# Tuning a helical minibinder against the chaperone Tir

The site on the molecular chaperone Tir, from an Ignavibacteria bacterium, posed a mixed chemical problem. Aromatic and aliphatic side chains lay among threonines and numerous carboxylates, so a binder had to cover greasy surface without stranding polar groups. The starting point was an 83-residue minibinder.

Target sequence, possibly one domain of the protein: MQSEQLNIKNLVEEACEILNTKYSVEEDVYLIEVTTEEDNSVEVSIYQSIDSFDVEKIDCTVTIGPIVKNLDLLYTFLKNNFELDYGSFAIINEDGVDLLIMVDSLLLESCSAEDLASVVLYMAEVSHDTEALLMKYS

Starting binder: VSSSAASAPPGIKTDAELDAFVARVADPLRERAAPEDRPHLEALARELAGVRDPDIFVFMMLQALRRRFPGLLRPFREFLRSQ

Here is the predicted structure of the unmutated complex.
């Protein structure tokens, strides 16, 4: 066991051990199934990417659900971005449907498995709370 | 899911009804909060009571409790389920 290259697979495996859960892989995307305090399952997507400075990073994403253009709701999420410990809310458009997501990025070089586990769990817990709100505004 | 979102009162239409809802939220949490935290918890509930949508109020309360008073998060969820 000589040199070790940093890789996302080892980080995900160790993070899943910390979280006492499992993952699957689809086309280089790691899918971690997280059980929240409310006993709901949330899927967190983890993949490796490169930032605009050619630095390798890990992207974490949770897709929460469709979101309507309600000013009070959108303002709430934007205000809450300042209060989050990890991650941020964002909107993407898929085939004409606006979707609320949570995203975060960690530097591959410095990310520990404990860091990844903390971010993944946090994003899952907040995403679950958020899904409940979105269902009321659908 | 018999989650917290389903237990928020949908019929709040007046300031008095909102004040009553906020007071009912504060009672069970105050009983569990440390004495030094009680004034801050009540201030938080009053701060968020300005949010007139009860679903947004519940969401913001959940996030604020998670960050500021994590030991009260589960009691708050239990209160919501009992409503």
């Amino acid at each position: 066991m000589q040199s070790e290259q940093l890789n996302i697979k080892n980080l995900v495996e160790e993070a899943c051990e910390i979280l006492n859960t499992k993952y699957s892989v689809e086309e280089d995307v790691y899918l971690i199934e997280v059980t929240t305090e409310e006993d709901n399952s949330v899927e967190v997507s983890i993949y490796q990417s490169i930032d605009s400075f050619d630095v390798e990073k890990i992207d974490c994403t949770v897709t929460i659900g469709p979101i309507v253009k309600n000013l009070d709701l959108l303002y709430t999420f934007l205000k809450n971005n300042f209060e989050l410990d990890y991650g941020s809310f964002a909107i993407i458009n898929e085939d004409g449907v606006d979707l609320l997501i949570m995203v975060d990025s960690l530097l591959l070089e410095s990310c520990s498995a404990e860091d990844l586990a903390s971010v993944v769990l946090y994003m899952a817990e907040v995403s679950h709370d958020t899904e409940a709100l979105l269902m009321k505004y659908s | 899911v018999s989650s917290s979102a389903a237990s928020a009162p949908p019929g709040i239409k007046t300031d008095a009804e909102l004040d009553a809802f906020v007071a009912r939220v504060a009672d069970p949490l105050r009983e569990r909060a440390a004495p030094e935290d009680r004034p801050h918890l009540e201030a938080l509930a009053r701060e968020l009571a300005g949010v007139r949508d009860p679903d947004i109020f519940v969401f913001m309360m959940l996030q604020a409790l998670r960050r500021r008073f994590p030991g009260l998060l589960r009691p708050f969820r239990e209160f919501l389920r009992s409503q």

All structures and effects described here were computed from predicted interfaces, and none was measured.

In the starting model, the binder's helix 3 lay against the target's helices, with binder Phe59 among target Thr76, Phe77, Phe89, Asp129, Thr130 and Leu133. Arginines from the binder's helices 3 and 4 formed salt bridges with target Asp129 and Glu38.

## Round 1: A26G+F59W

A26G+F59W outperformed the starting design in silico and became the running best. Binder Trp59 kept the contacts that phenylalanine had made with target Thr76, Phe77, Phe89, Asp129 and Leu133, reached Asn80, and hydrogen-bonded to Thr130. An indole offers a broad nonpolar face plus an NH donor, which plausibly suited this partly polar pocket.

Binder Gln63 lost its hydrogen bond to target Asp129, and position 26 in helix 1 had no steady target contact as either residue. Trp59 was the likelier contributor, although it was not tested alone.

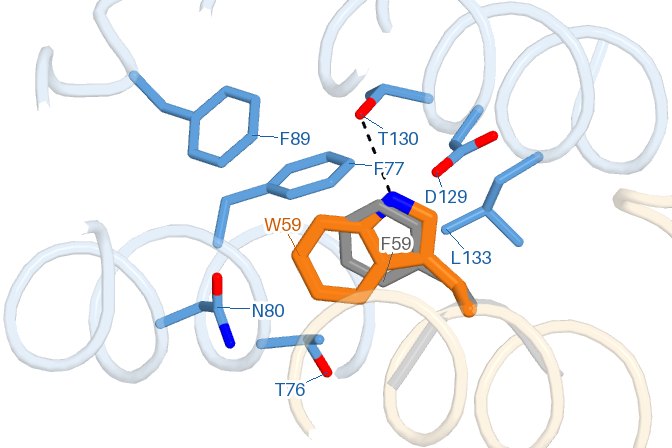
F59W beside target Thr76, Phe77, Asn80, Phe89 and Thr130, with the old side chain gray, the new one orange and target residues blue. Dashes in these pictures mark polar contacts in a single prediction; the discussion ignores those that don't recur across predictions.

## Round 2: D53L+R81K

D53L+R81K was predicted to be strongly deleterious and was dropped. In the loop before helix 3, binder Asp53 had packed against target Tyr137 and hydrogen-bonded to it, whereas leucine, which cannot accept such a bond, found no steady partner. Binder Lys81 in helix 4 preserved the arginine's salt bridge to target Glu38, and binder Asp55 gained one to target Lys136. These modest changes did not account for so large a decline.

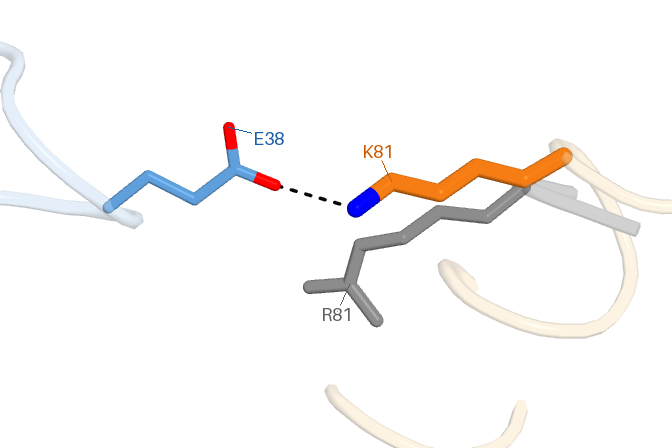
R81K next to target Glu38.

## Round 3: A6W+S7D+W59Y

With A6W+S7D+W59Y, the design was expected to be a weaker binder, so Trp59 stayed. Binder Tyr59 hydrogen-bonded to target Asn80 and Thr130 but no longer reached Phe89, and binder Leu62 came away from target Asp129. In the binder's N-terminal loop, Trp6 only grazed the target, while Asp7 formed a salt bridge with target Lys136.

Further polar contacts appeared elsewhere, yet the design still lost ground. Filling the pocket may have mattered more than adding polar bonds, though the loop mutations could have shared the blame.

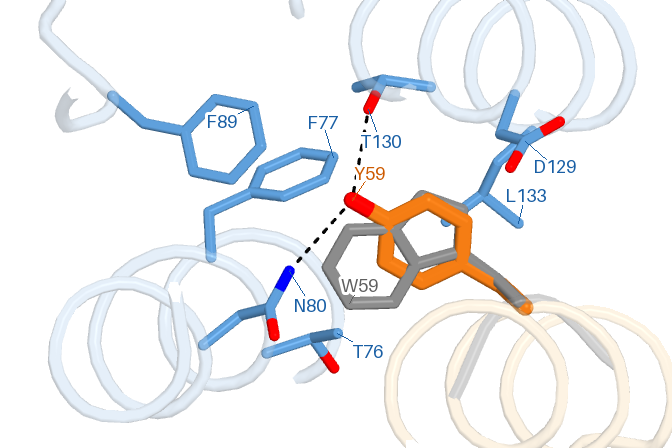
W59Y among target Phe77, Asn80, Phe89, Thr130 and Leu133.

## Round 4: A23R+L41F+I56L

A23R+L41F+I56L underperformed the running best in silico and was discarded. Binder Ile56 in helix 3 had rested against target Asp72 and Tyr137, but leucine touched Thr76 instead. The two residues are the same size and branch at different carbons, so shape may have been the issue. Binder positions 23 and 41 had no steady target contact before or after, although an effect on the fold could not be excluded.

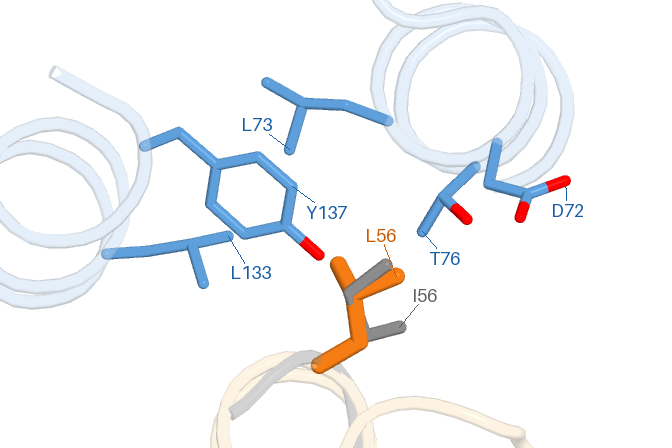
I56L with target Asp72, Thr76 and Tyr137.

## Round 5: D53L+R81T

The prediction for D53L+R81T was neutral, leaving the running best unchanged. Binder Leu53 gave up target Tyr137 and settled against Asp72, while Thr81 lost the salt bridge to target Glu38. Possible compensation came from new contacts, including binder Pro9 against target Tyr137. Since D53L was tolerated here, losing its hydrogen bond could not by itself explain round 2.

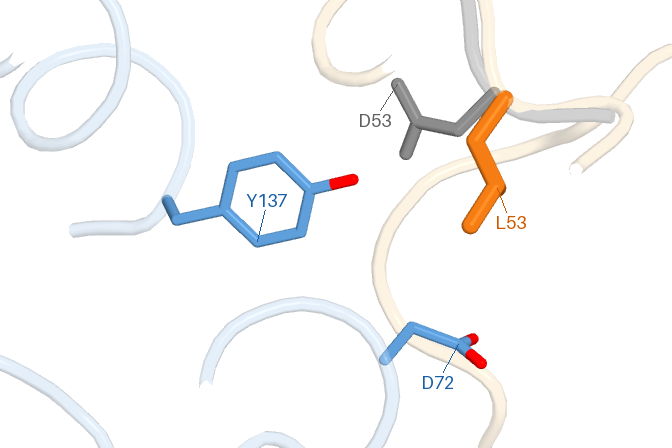
D53L near target Asp72 and Tyr137.

## Round 6: W59H+Q63N+R68H

W59H+Q63N+R68H was expected to give a far weaker binder and was rejected. The complex could not be modelled with confidence, so the new contacts were unknown. All three mutations lay in the binder's helix 3, where Trp59 had filled the pocket, Gln63 had touched target Asn80, and Arg68 had lacked a steady partner. Histidine is smaller and more polar than tryptophan and may have left the pocket underfilled, but its effect was not isolated.

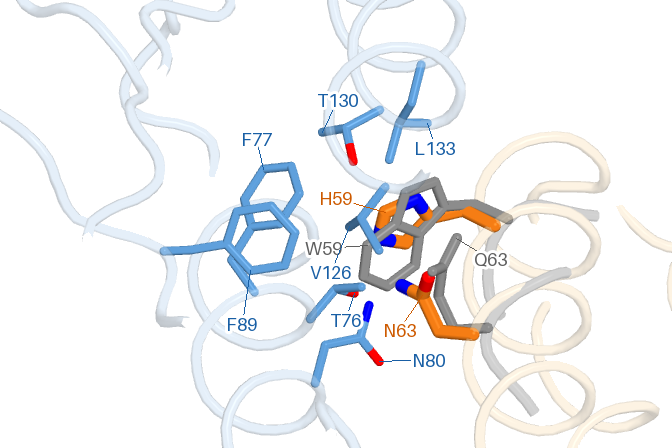
W59H and Q63N with target Phe77, Asn80, Phe89 and Val126.

## Round 7: P10K

On its own, P10K was predicted to be neutral and was not kept. Neither proline nor lysine at this binder loop position engaged the target steadily. A salt bridge between binder Arg74 and target Glu37 disappeared, with little apparent cost.

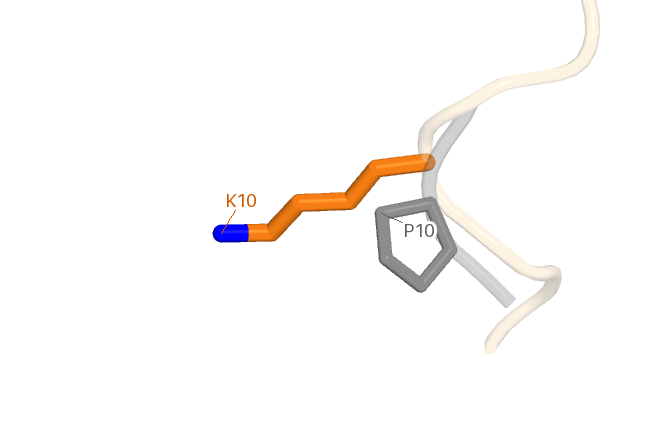
P10K, with no target residue close enough to be drawn.

## Round 8: I56Y

The single mutation I56Y underperformed by a wide margin in silico, and Ile56 was retained. Binder Tyr56 kept the contacts with target Asp72 and Tyr137, added Leu73 and Leu133, and hydrogen-bonded to the Leu73 backbone. However, binder Met60 lost target Thr76, and helix 4 rearranged its contacts with target Glu37 and Glu38.

The bulky ring may have won local contacts by unseating the rest of the binder. Together with round 4, this suggested that position 56 favored isoleucine's particular shape.

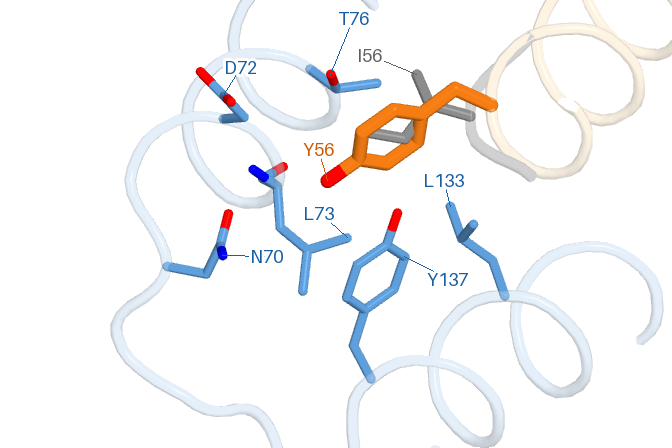
I56Y among target Asp72, Leu73, Leu133 and Tyr137.

## Round 9: A6Y+R68K+R81K

A6Y+R68K+R81K performed about level with the running best in silico and was set aside. Binder Ala6 had only brushed the target, whereas Tyr6 packed against target Glu38, His128, Asp129 and Ala132 and hydrogen-bonded to His128. Binder Lys68 stayed off the interface, and Lys81 kept the bridge to target Glu38.

The extra contacts brought no net gain, perhaps because pinning down a flexible loop costs entropy. R81K was also tolerated here, so neither round 2 mutation was consistently harmful.

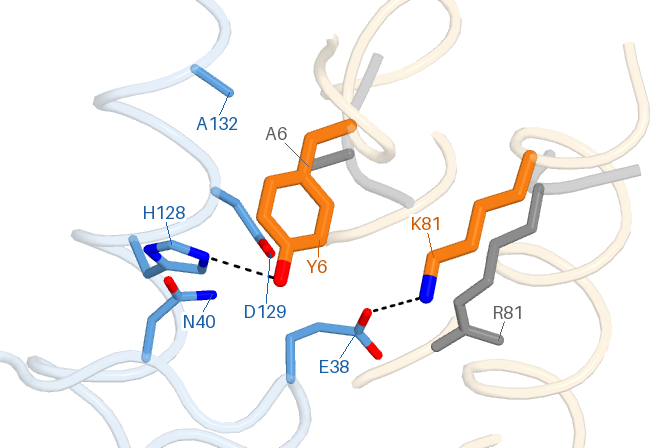
A6Y and R81K with target Glu38, His128, Asp129 and Ala132.

## Round 10: L62I+R67F

A weaker binder was expected from L62I+R67F, and neither mutation was carried forward. In helix 3, binder Arg67 had formed a salt bridge with target Glu83 and a hydrogen bond to its backbone. Phenylalanine could only lie against that residue. Binder Ile62 also drew back from target Asp129, and binder Arg66 lost target Glu125. Removing the carboxylate's charged partner was a plausible cause, as was the poorer packing.

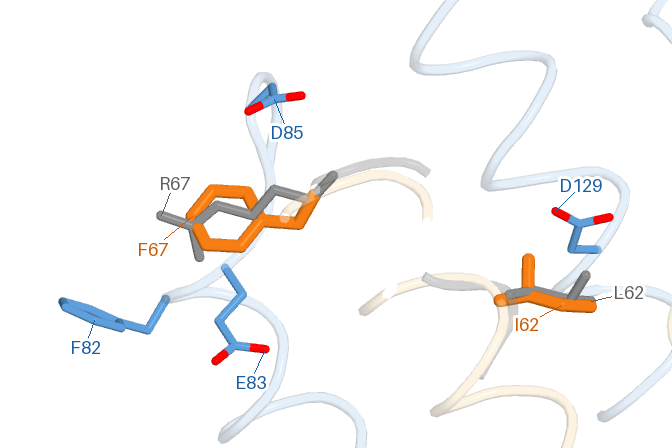
R67F and L62I with target Phe82, Glu83, Asp85 and Asp129.

## Round 11: A5L+R66Y

A5L+R66Y was predicted to be severely deleterious and was dropped. No reliable binding geometry emerged. Binder Arg66 in helix 3 had lain along target Tyr122, Glu125 and Val126 while forming a salt bridge with Asp129. Tyrosine could supply nonpolar surface but no positive charge. Binder Ala5 had only grazed target Glu38, making position 66 the stronger suspect.

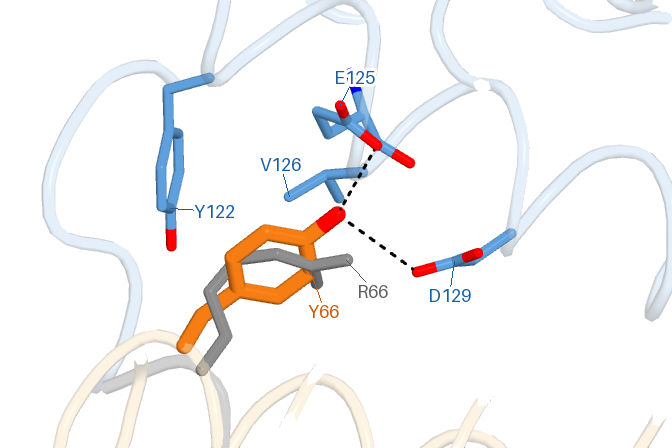
R66Y with target Tyr122, Glu125, Val126 and Asp129.

## Round 12: A5K+R66I+R77H

In silico, A5K+R66I+R77H underperformed badly, and the running best stood. Again the binder could not be placed reliably. Binder Arg66 and Arg77 had both paired with target Asp129, and Arg77 also with Glu38. Isoleucine and a mostly uncharged histidine were unlikely to replace those bridges. Both Arg66 variants also changed Ala5, however, so the arginine's importance remained an inference.

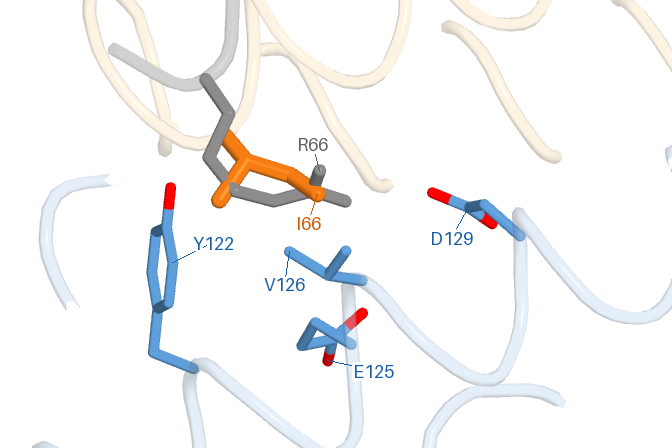
R66I with target Tyr122, Glu125, Val126 and Asp129.

## Round 13: V25A

V25A was predicted to be beneficial and joined A26G+F59W in the running best. Binder position 25 in helix 1 had no steady target contact with either side chain, so the contacts offered no explanation. Alanine favors helices more than valine does and may have helped the binder's own fold.

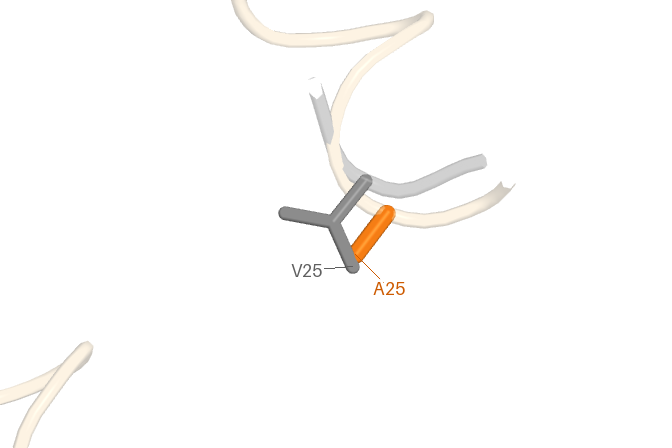
V25A, with no target residue near enough to appear.

## Round 14: E17D+F69L+R81I

E17D+F69L+R81I came out neutral in the prediction and was not adopted. Binder positions 17, in helix 1, and 69, in the loop after helix 3, stayed clear of the target. Binder Ile81 gave up the bridge to target Glu38, while Arg77 gained one to target Glu37. As in round 5, the charge at position 81 appeared dispensable.

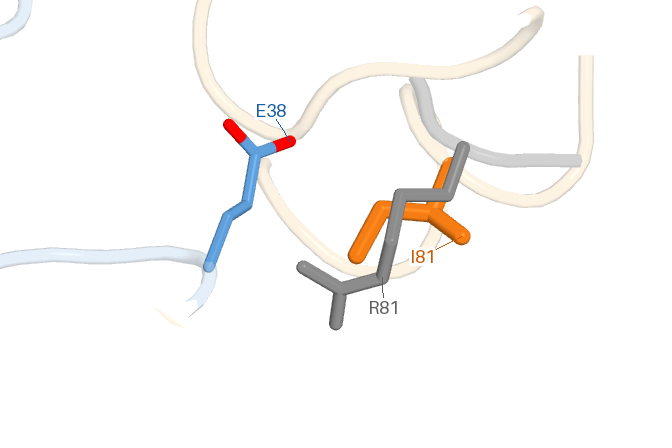
R81I near target Glu38.

## Round 15: V22K+F69L+R81I

The V22K+F69L+R81I variant was expected to be a stronger binder and became the running best. Binder Lys22 in helix 1 and Leu69 made no steady target contact, and Ile81 only skimmed target Glu38. Binder Ala5 and Arg77 shifted their packing from target Glu38 to Glu37, and the Ala5 backbone hydrogen-bonded to Glu38.

This variant differed from round 14 only in carrying V22K instead of E17D. Either Lys22 helped indirectly, perhaps by complementing the target's negative charge, or Asp17 had masked a gain from the shared mutations.

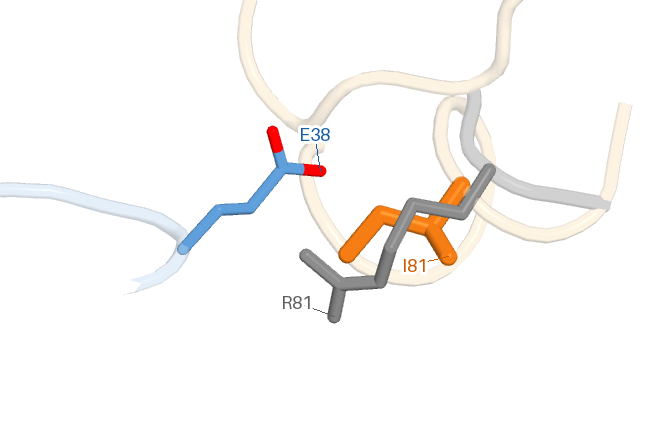
R81I alongside target Glu38.

## Round 16: Q63M+R74N

Q63M+R74N was predicted to be deleterious and was discarded. Binder Met63 packed against target Val126 instead of Asn80, and Trp59 lost its contact with target Asp129. In helix 4, the shorter, uncharged Asn74 could not maintain the salt bridge to target Glu37. New bridges from binder Arg67 and Arg68 to target Asp85 and Glu83 did not compensate. Because the Arg74 bridge had vanished harmlessly in round 7, Met63 was a reasonable but unproven suspect.

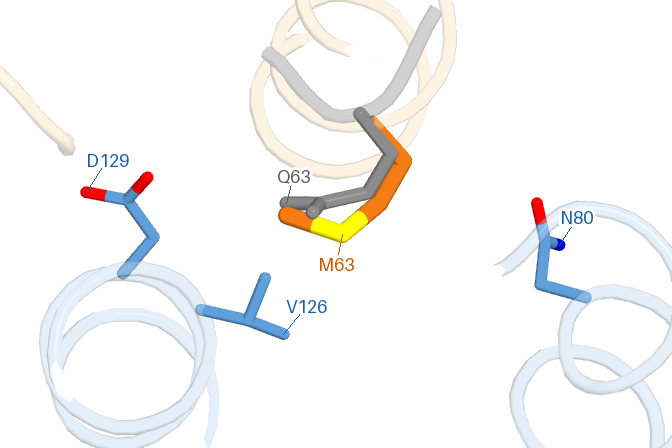
Q63M with target Asn80, Val126 and Asp129.

## The resulting design

The best design came from round 15 and carried V22K+V25A+A26G+F59W+F69L+R81I. Its interface was modelled confidently, and it far outperformed the starting design in silico.

Final binder: VSSSAASAPPGIKTDAELDAFKARAGDPLRERAAPEDRPHLEALARELAGVRDPDIFVWMMLQALRRRLPGLLRPFREFLISQ

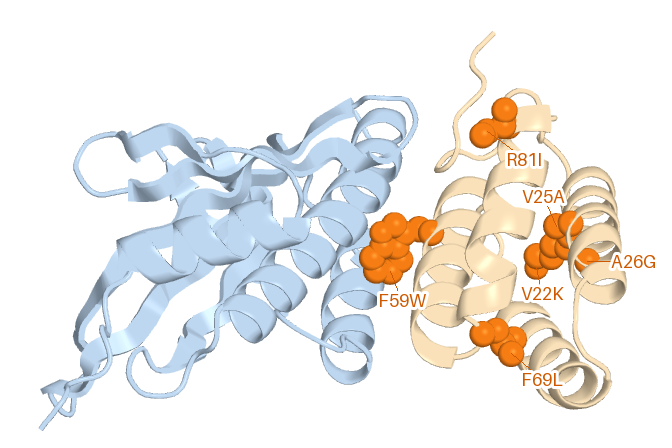
The final complex, with the target pale blue, the binder pale orange and the side chains that differ from the start as orange spheres.

## What this target wanted from a binder

The predictions favored an interface carried by helix 3. At its center was binder Trp59, a large aromatic that covered target Phe77, Phe89 and Leu133 while hydrogen-bonding to Thr130. Nearby, they favored the compact Ile56 against target Tyr137, Leu62 against Asp129 and the polar Gln63 against Asn80.

Around that core, the favored designs met target carboxylates with binder arginines: Arg66 and Arg77 at Asp129, Arg67 at Glu83, and Arg74 and Arg77 at Glu37. Binder position 81 did not need a charge, and changes in helix 1 could help without touching the target.

The predictions argued against smaller rings at binder position 59, extra bulk at 56, and uncharged replacements at 66, 67 and 77, though of these only I56Y was tested alone. They did not reward extra contacts as such, and seemed to favor side chains that fitted without disturbing their neighbors.